# A nanobody interface with a PD(D/E)XK endonuclease domain

A tyrosine stands out in a largely polar loop of the target, a PD(D/E)XK endonuclease domain-containing protein from Paenibacillaceae, and offers its aromatic ring to the framework of a 113-residue nanobody.

Target sequence: MNDISQQYLADAREVVIAGKLLLQGYTVSRPLSGACRYDLIAEKDGRFIKIQVKSLKRDSTYKNSPLPYPVYVLEAYSLNPVNGQKKGYTRMEVDVIVGYNHEEDCFAAVPLDDFKGKLSAVVHAKEGTRFQYFNSWQALSEV

Starting nanobody: EVQLVESGGGVVQPGGSLRLSCVASRIDVSEELMAWYRQTPGNQRDWLATIDVGGNLKYADSVKGRFTVSRDNAKNTVYLQMNSLRPEDTALYYCRDLLELYWGQGTLVTVSS

The two are predicted to dock like this:
């Protein structure tokens, strides 16, 4: 199996999330410009929600886990092309960050405000921190 | 910014004891799920012990009966009491908050004659 390029993986995450949103009854649009700070617009019942799609990374930096369920990290920043610095998002740019893990086929949708100004959010899969956002579209009804 | 600062590491003979401390800032250890890990060169960090919000304790089999985790809420500090130390306990020891996945910087323990 050949490795998929990082750009194809990024494109694939957007397509998968767009498809999931369609199955939830949203109309989904993409901006024409790659310079746009959100990836998708989800529209339903006159509401328009700006979504940035990121990878959802399983926390696996250790040999043994004390928890009986997985924990994930959702990062919410871009890199400045000039100096490589991390730049977060604002509510003018994005309403919800959606992370997708292609290897496990799972996602989390977290309202930008729930990041509390941080560049990442932790999502527990069953209970604990932000578990209500794991494999759930609840975040879209909150914004 | 949340910080976890470990201390208490050092050099000790086999059979000896050490107590590690993890002082937290900008989080309340009494409301967190706190854990200790250790790491030897070339290996992933390995979980040792956990103390939850209710004070319930869990230990990895490799340290049960020798290590004890506790906390002092007034000092916002988590401890790891290590007894009957062995050369294979030589490692960099880390404190971690499992709810938000913060790591400390680590404190080195060397068990050697």
């Amino acid at each position: 199996m050949n490795d998929i390029s990082q750009q194809y993986l990024a494109d694939a995450r957007e397509v998968v999330i767009a498809g999931k949103l369609l199955l939830q009854g949203y109309t989904v649009s993409r901006p024409l410009s790659g310079a746009c700070r959100y990836d998708l617009i989800a529209e339903k019942d006159g509401r328009f929600i700006k979504i940035q799609v990121k990878s959802l990374k399983r926390d696996s930096t250790y040999k043994n886990s004390p928890l009986p369920y997985p924990v994930y990290v959702l990062e919410a920043y871009s890199l400045n092309p000039v100096n490589g610095q991390k730049k977060g998002y604002t509510r003018m740019e994005v309403d919800v960050i959606v992370g997708y893990n292609h290897e496990e086929d799972c996602f989390a949708a977290v309202p930008l405000d729930d990041f509390k100004g941080k560049l990442s959010a932790v999502v527990h899969a069953k209970e604990g921190t932000r578990f209500q956002y794991f494999n759930s579209w609840q975040a879209l009804s909150e914004v | 910014e949340v910080q976890l600062v470990e201390s208490g590491g050092g050099v000790v003979q086999p059979g000896g004891s050490l107590r590690l401390s993890c002082v937290a800032s900008r989080i309340d250890v009494s409301e967190e799920l706190m854990a200790w890990y250790r790491q030897t060169p070339g290996n992933q960090r390995d979980w040792l012990a956990t103390i939850d919000v209710g004070g319930n304790l869990k230990y990895a089999d490799s340290v049960k009966g020798r290590f004890t985790v506790s906390r002092d809420n007034a000092k916002n500090t988590v401890y790891l009491q290590m007894n009957s130390l062995r050369p294979e306990d030589t490692a960099l020891y880390y404190c971690r908050d499992l709810l938000e996945l913060y790591w400390g910087q680590g404190t080195l323990v060397t068990v050697s004659s």

All structures and binding changes described here are computational predictions, not observations. Residues are numbered sequentially along each chain, without an antibody numbering scheme, and every swap is in the binder.

At the start, binder framework residues Tyr37 and Gln44 rest against that tyrosine, target Tyr62, while binder Arg45, Asp46 and Trp47 follow the same loop. The binder's CDR3 reaches from this loop across neighbouring strands to target Arg130. Each variant is made from the template, the best design so far.

## CDR2 and CDR3 along the target loop

The first variant has leucine in place of Lys58, asparagine in place of both Arg96 and Leu98, and threonine in place of Leu99: predicted binding worsens greatly. In the template, binder Lys58 hydrogen-bonds to the backbone of target Pro66, binder Arg96 forms a salt bridge with target Asp59, and binder Leu98 packs against target Pro66. The backbones of both leucines bond to target His124. The variant cannot be placed reliably, perhaps because it loses charge pairing and nonpolar packing together.

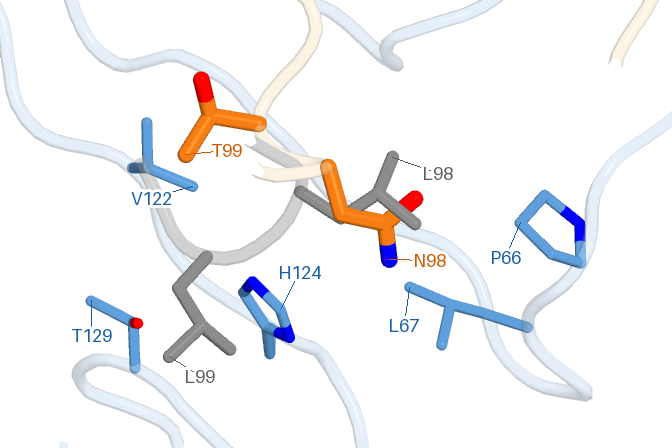
Asparagine in place of Leu98 and threonine in place of Leu99, overlaid on the template's pose, with old side chains gray, new ones orange and target residues, including Pro66, His124 and Thr129, blue. Dashes in these pictures mark polar contacts in a single prediction; the discussion ignores those that don't recur across predictions.

The variant with aspartate in place of Thr50, serine in place of Arg96 and phenylalanine in place of Leu98 shows much poorer predicted binding. No dependable pose emerges. Serine cannot form the salt bridge to target Asp59, and the nonpolar ring of target Pro66, which binder Thr50 grazes, may be poorly served by a nearby acid or a bulky phenyl group.

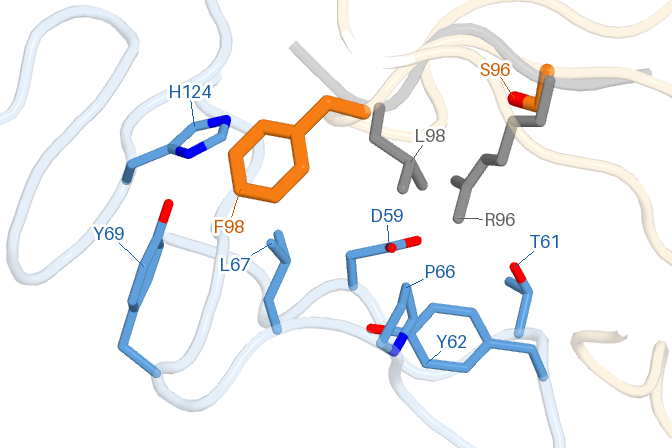
Phenylalanine in place of Leu98 and serine in place of Arg96, overlaid on the template's pose near target Asp59, Tyr62 and Pro66.

## The CDR1 and CDR2 rim

The verdict on isoleucine in place of Leu33 and serine in place of Asn56 is essentially unchanged predicted binding, so the template stays. Either isomer at binder position 33 only brushes target Leu67, and position 56 makes no lasting contact. Binder Leu98 gains packing on target Leu67 while binder Lys58 loses its hydrogen bond, changes that may offset each other.

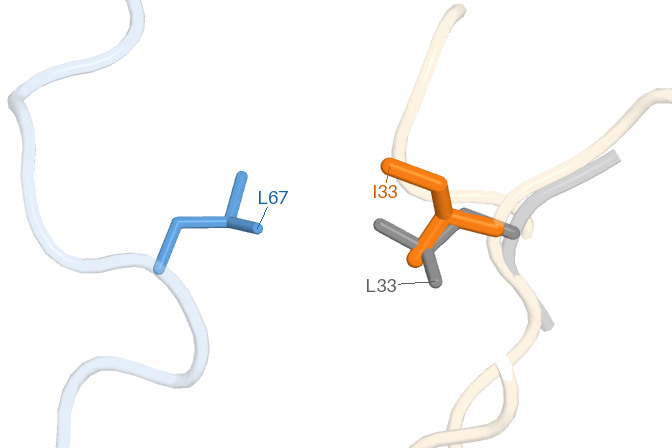
Isoleucine in place of Leu33, beside target Leu67.

With isoleucine in place of Asp28, aspartate in place of Glu31, isoleucine in place of Leu33 and glutamine in place of Val53, the nanobody is predicted to bind better and becomes the template. Of these positions only 33 reaches the target, still lightly. Binder Leu98 again gains packing on target Leu67, this time without loss of the bond from binder Lys58. That may explain the gain, although no single swap can be credited.

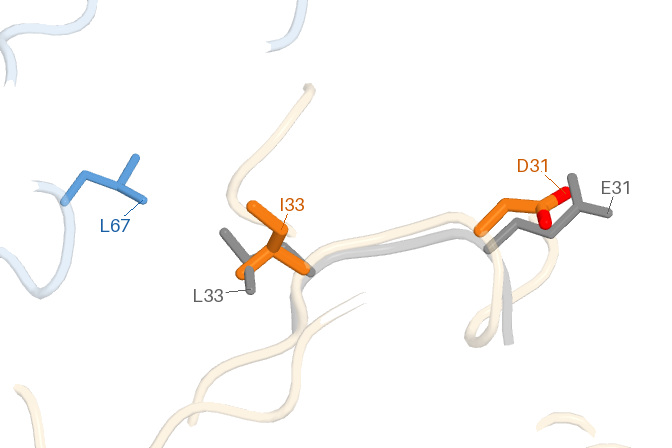
Isoleucine in place of Leu33 and aspartate in place of Glu31, with target Leu67.

## CDR3 across the strands and loops

Next come phenylalanine in place of Arg96, isoleucine in place of Leu99 and arginine in place of Glu100: modelled binding worsens sharply. The template pairs binder Arg96 with target Asp59 and binder Glu100 with target Arg130, while binder Leu99 bonds through its backbone. The variant has no trustworthy pose, plausibly because phenylalanine removes a complementary charge and the new arginine would face a like one.

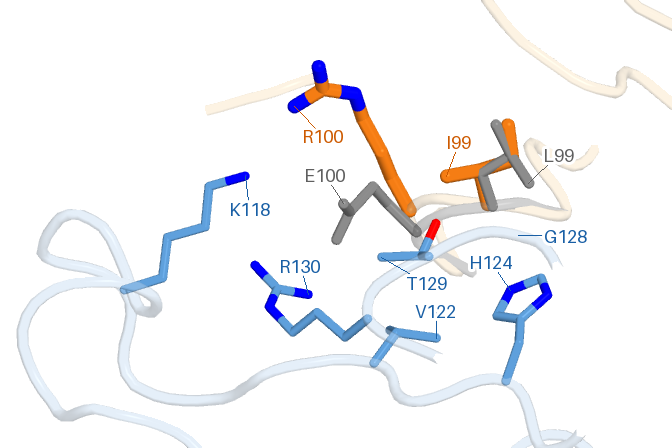
Arginine in place of Glu100 and isoleucine in place of Leu99, overlaid on the template's pose near target His124, Thr129 and Arg130.

The variant with alanine in place of Ile33 and isoleucine in place of Leu98 shows far poorer computed binding. Its placement is uncertain. In the template, binder Leu98 lies against target Pro66 and Leu67, and binder Ile33 grazes the latter. Branching closer to the backbone may spoil the fit at position 98, while alanine may withdraw support from the same patch.

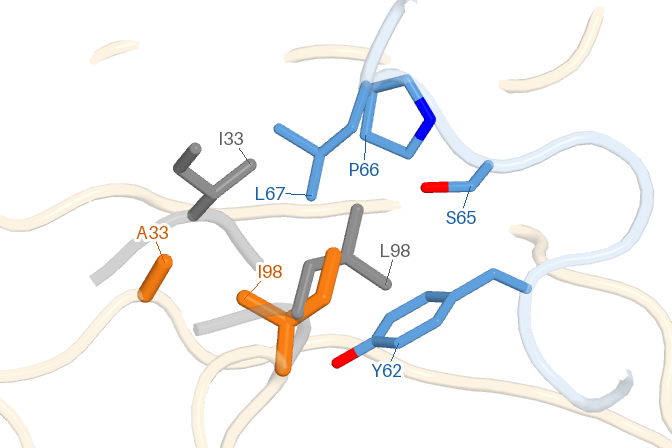
Isoleucine in place of Leu98 and alanine in place of Ile33, near target Pro66 and Leu67.

For isoleucine in place of Leu101 and phenylalanine in place of Tyr102, the predicted verdict is greatly reduced binding. In the template, binder Leu101 packs against target Asp59 and the strand residues Val71 and Val122, and binder Tyr102 hydrogen-bonds to target Lys118. The swaps look conservative, yet no reliable pose remains, suggesting that leucine's shape, tyrosine's hydroxyl or both matter.

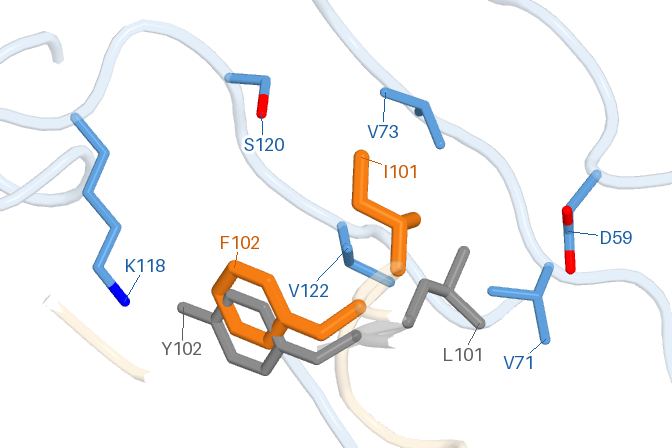
Isoleucine in place of Leu101 and phenylalanine in place of Tyr102, overlaid on the template's pose near target Val71, Lys118 and Val122.

## The periphery and the loop at target Thr129

With threonine in place of Glu32, arginine in place of Gly54 and serine in place of Asn56, the nanobody ranks above the template in predicted binding and replaces it. None of these CDR1 and CDR2 positions holds a contact before or after. Binder Trp47 gains packing on target Ser65, but the contacts offer no direct explanation.

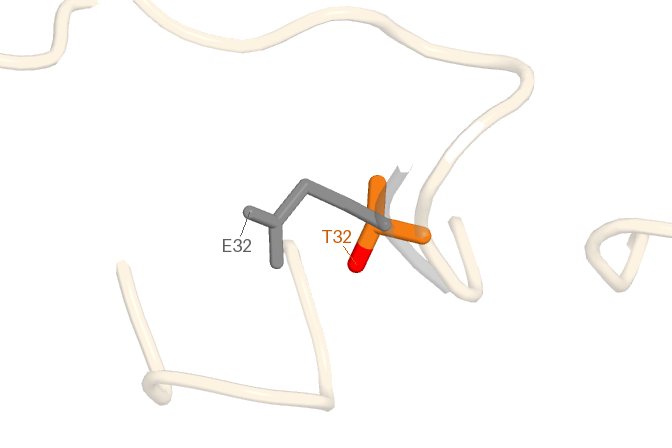
Threonine in place of Glu32, with no target residue near enough to draw.

Here the swaps are asparagine in place of Lys58 and glutamate in place of Leu99: predicted binding improves, and both enter the template. Binder position 58 gives up its bond to target Pro66. Binder Glu99 keeps the backbone bonds to target His124 and Thr129 and adds hydrogen bonds to the backbone and side chain of that threonine. A carboxylate can accept such bonds where leucine cannot, so it probably suits this polar loop better, though the swaps are not tested separately. In the framework, binder Tyr37 now packs against target Thr61, and binder Asp46 bonds to the backbone of target Lys63.

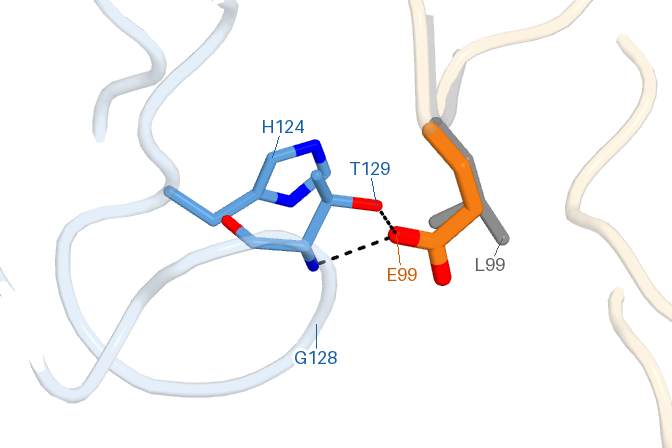
Glutamate in place of Leu99, beside target His124, Gly128 and Thr129.

## The nonpolar patches beneath CDR3

The variant with valine in place of Ile33 and methionine in place of Leu98 shows poorer predicted binding. Methionine preserves the packing on target Pro66 and Leu67 and the backbone bond to target His124, while valine still grazes target Leu67 but no longer Tyr69. Binder Arg45 and Asp46 lose hydrogen bonds to the target backbone from Tyr62 to Asn64, so a small packing change may unsettle the framework.

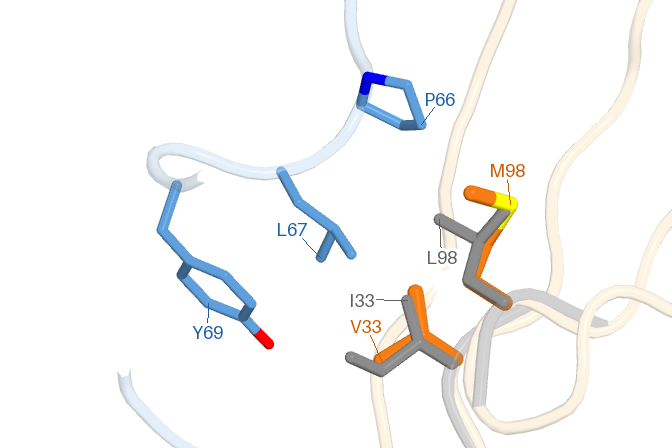
Methionine in place of Leu98 and valine in place of Ile33, near target Pro66, Leu67 and Tyr69.

The verdict on leucine in place of Ile33, proline in place of Glu100, methionine in place of Leu101 and valine in place of Tyr102 is severely reduced computed binding. The complex cannot be modelled with confidence. Proline cannot pair with target Arg130 and may distort CDR3, valine has no hydroxyl for target Lys118, and methionine may fit the strand valines less well.

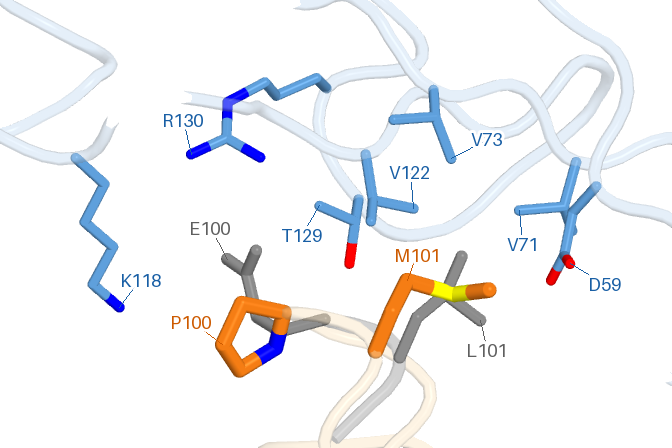
Methionine in place of Leu101 and proline in place of Glu100, near target Val71, Val122 and Arg130.

With alanine in place of Leu98, glutamine in place of Leu101 and tryptophan in place of Tyr102, expected binding falls far below the template's. No pose is well supported. Alanine is probably too small to cover target Pro66 and Leu67, glutamine too polar for target Val71 and Val122, and tryptophan ill-suited to bonding with target Lys118.

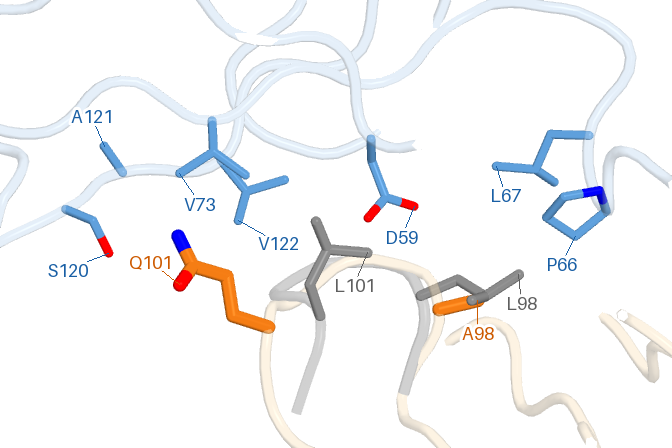
Glutamine in place of Leu101 and alanine in place of Leu98, overlaid on the template's pose near target Pro66, Leu67 and Val122.

Another variant combines asparagine in place of Arg96, aspartate in place of Leu98 and glycine in place of Leu101: predicted binding worsens greatly. The binder adopts a different pose. Its Asp98 keeps the backbone bond to target His124 but leaves target Pro66 and Leu67 to bond with target Thr129. Binder Asn96 and Gly101 merely brush target Tyr62. The new polar contacts apparently cannot repay the lost salt bridge and nonpolar packing.

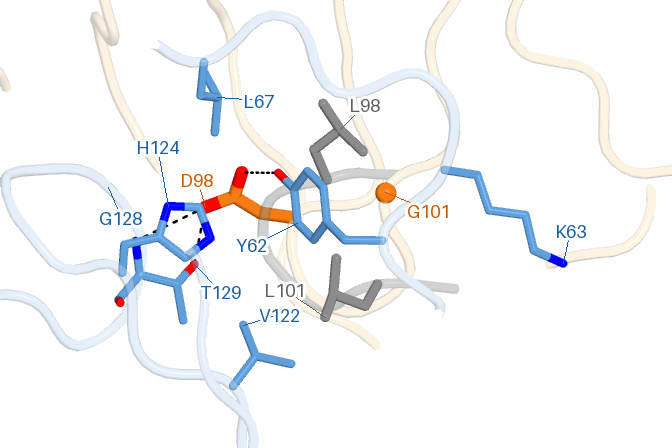
Aspartate in place of Leu98 and glycine in place of Leu101, with target Tyr62, His124 and Thr129.

## The salt bridges and their surroundings

The variant with leucine in place of Ile33, lysine in place of Arg96, leucine in place of Glu100 and histidine in place of Tyr102 shows much poorer modelled binding. Its position on the target is unresolved. Lysine keeps a positive charge for target Asp59, but leucine cannot pair with target Arg130, and histidine may fall short of target Lys118. Whether lysine alone would serve remains open.

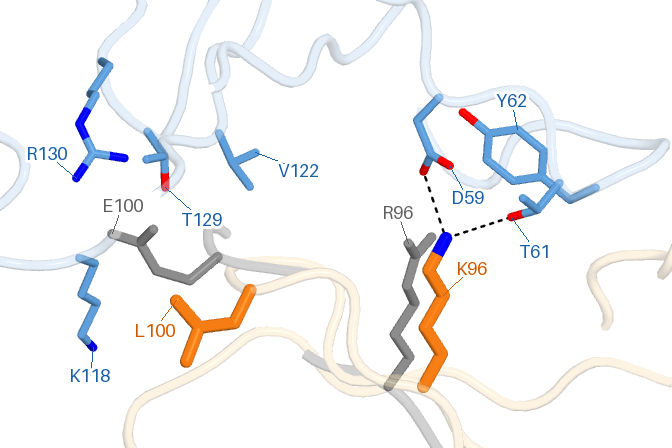
Leucine in place of Glu100 and lysine in place of Arg96, near target Asp59, Lys118 and Arg130.

For tryptophan in place of Thr50 and methionine in place of Arg96, the computed verdict is greatly reduced binding. Tryptophan trades a glancing contact with target Pro66 for packing on target Leu67, and methionine rests against target Tyr62 instead of pairing with target Asp59. The framework contacts shift back toward their starting arrangement. Added nonpolar contact seems a poor substitute for the salt bridge, although tryptophan's bulk could itself be harmful.

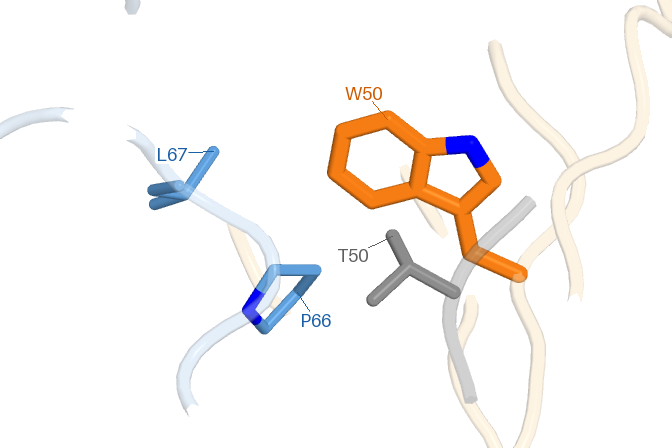
Tryptophan in place of Thr50, beside target Pro66 and Leu67.

With leucine in place of Ile33 and glutamine in place of both Leu98 and Glu100, the nanobody ranks far below the template in predicted binding. Binder Leu33 now packs against target Leu67, but binder Gln98 retains only target Pro66, losing Leu67 and the backbone bond to His124. Binder Gln100, similar to glutamate in size but uncharged, loses target Arg130 and only skims target Val122 and Thr129. The framework again shifts, and either glutamine could account for the decline.

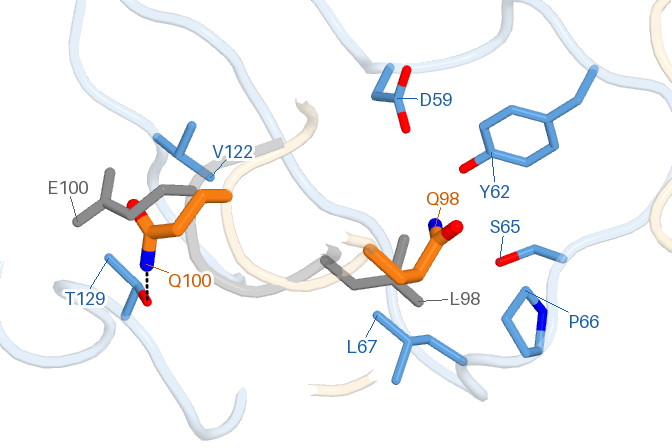
Glutamine in place of both Leu98 and Glu100, near target Pro66, Leu67, Val122 and Thr129.

## The whole interface

The best design is the template that acquires Asn58 and Glu99, and it is predicted to bind far better than the start, with a confidently modelled interface. It also carries Ile28, Asp31, Thr32, Ile33, Gln53, Arg54 and Ser56.

Final nanobody: EVQLVESGGGVVQPGGSLRLSCVASRIIVSDTIMAWYRQTPGNQRDWLATIDQRGSLNYADSVKGRFTVSRDNAKNTVYLQMNSLRPEDTALYYCRDLEELYWGQGTLVTVSS

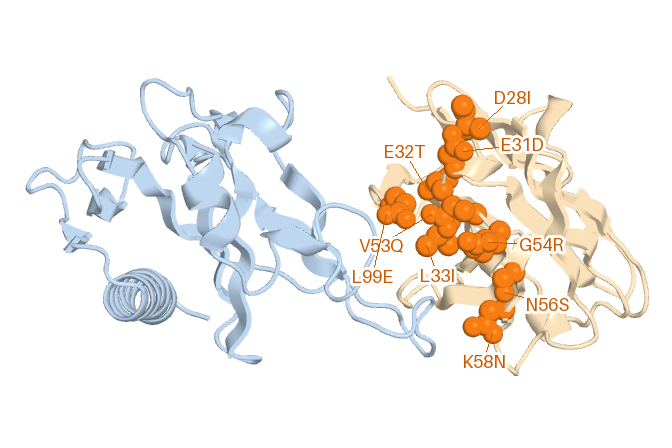
The final complex, with the target pale blue, the binder pale orange and side chains that differ from the start as orange spheres.

The predictions favor a binder whose framework, through Tyr37 and Gln44 to Trp47, follows the target loop from Thr61 to Pro66, although those binder residues are never varied. In CDR3 they favor arginine at 96 opposite target Asp59, glutamate at 100 opposite target Arg130, and tyrosine at 102 for target Lys118. Leucine is preferred at binder position 98, against target Pro66 and Leu67, and at 101, against target Val71 and Val122. At binder position 99, a hydrogen-bond acceptor such as glutamate appears to suit target Thr129.

The predictions disfavor removing or reversing the charges at binder positions 96 and 100, replacing Tyr102, or making Leu98 or Leu101 smaller, polar or differently shaped. Because swaps always come in groups, these preferences are inferred from recurring patterns. The room for change appears to lie at binder position 99 and around the CDR1 and CDR2 rim.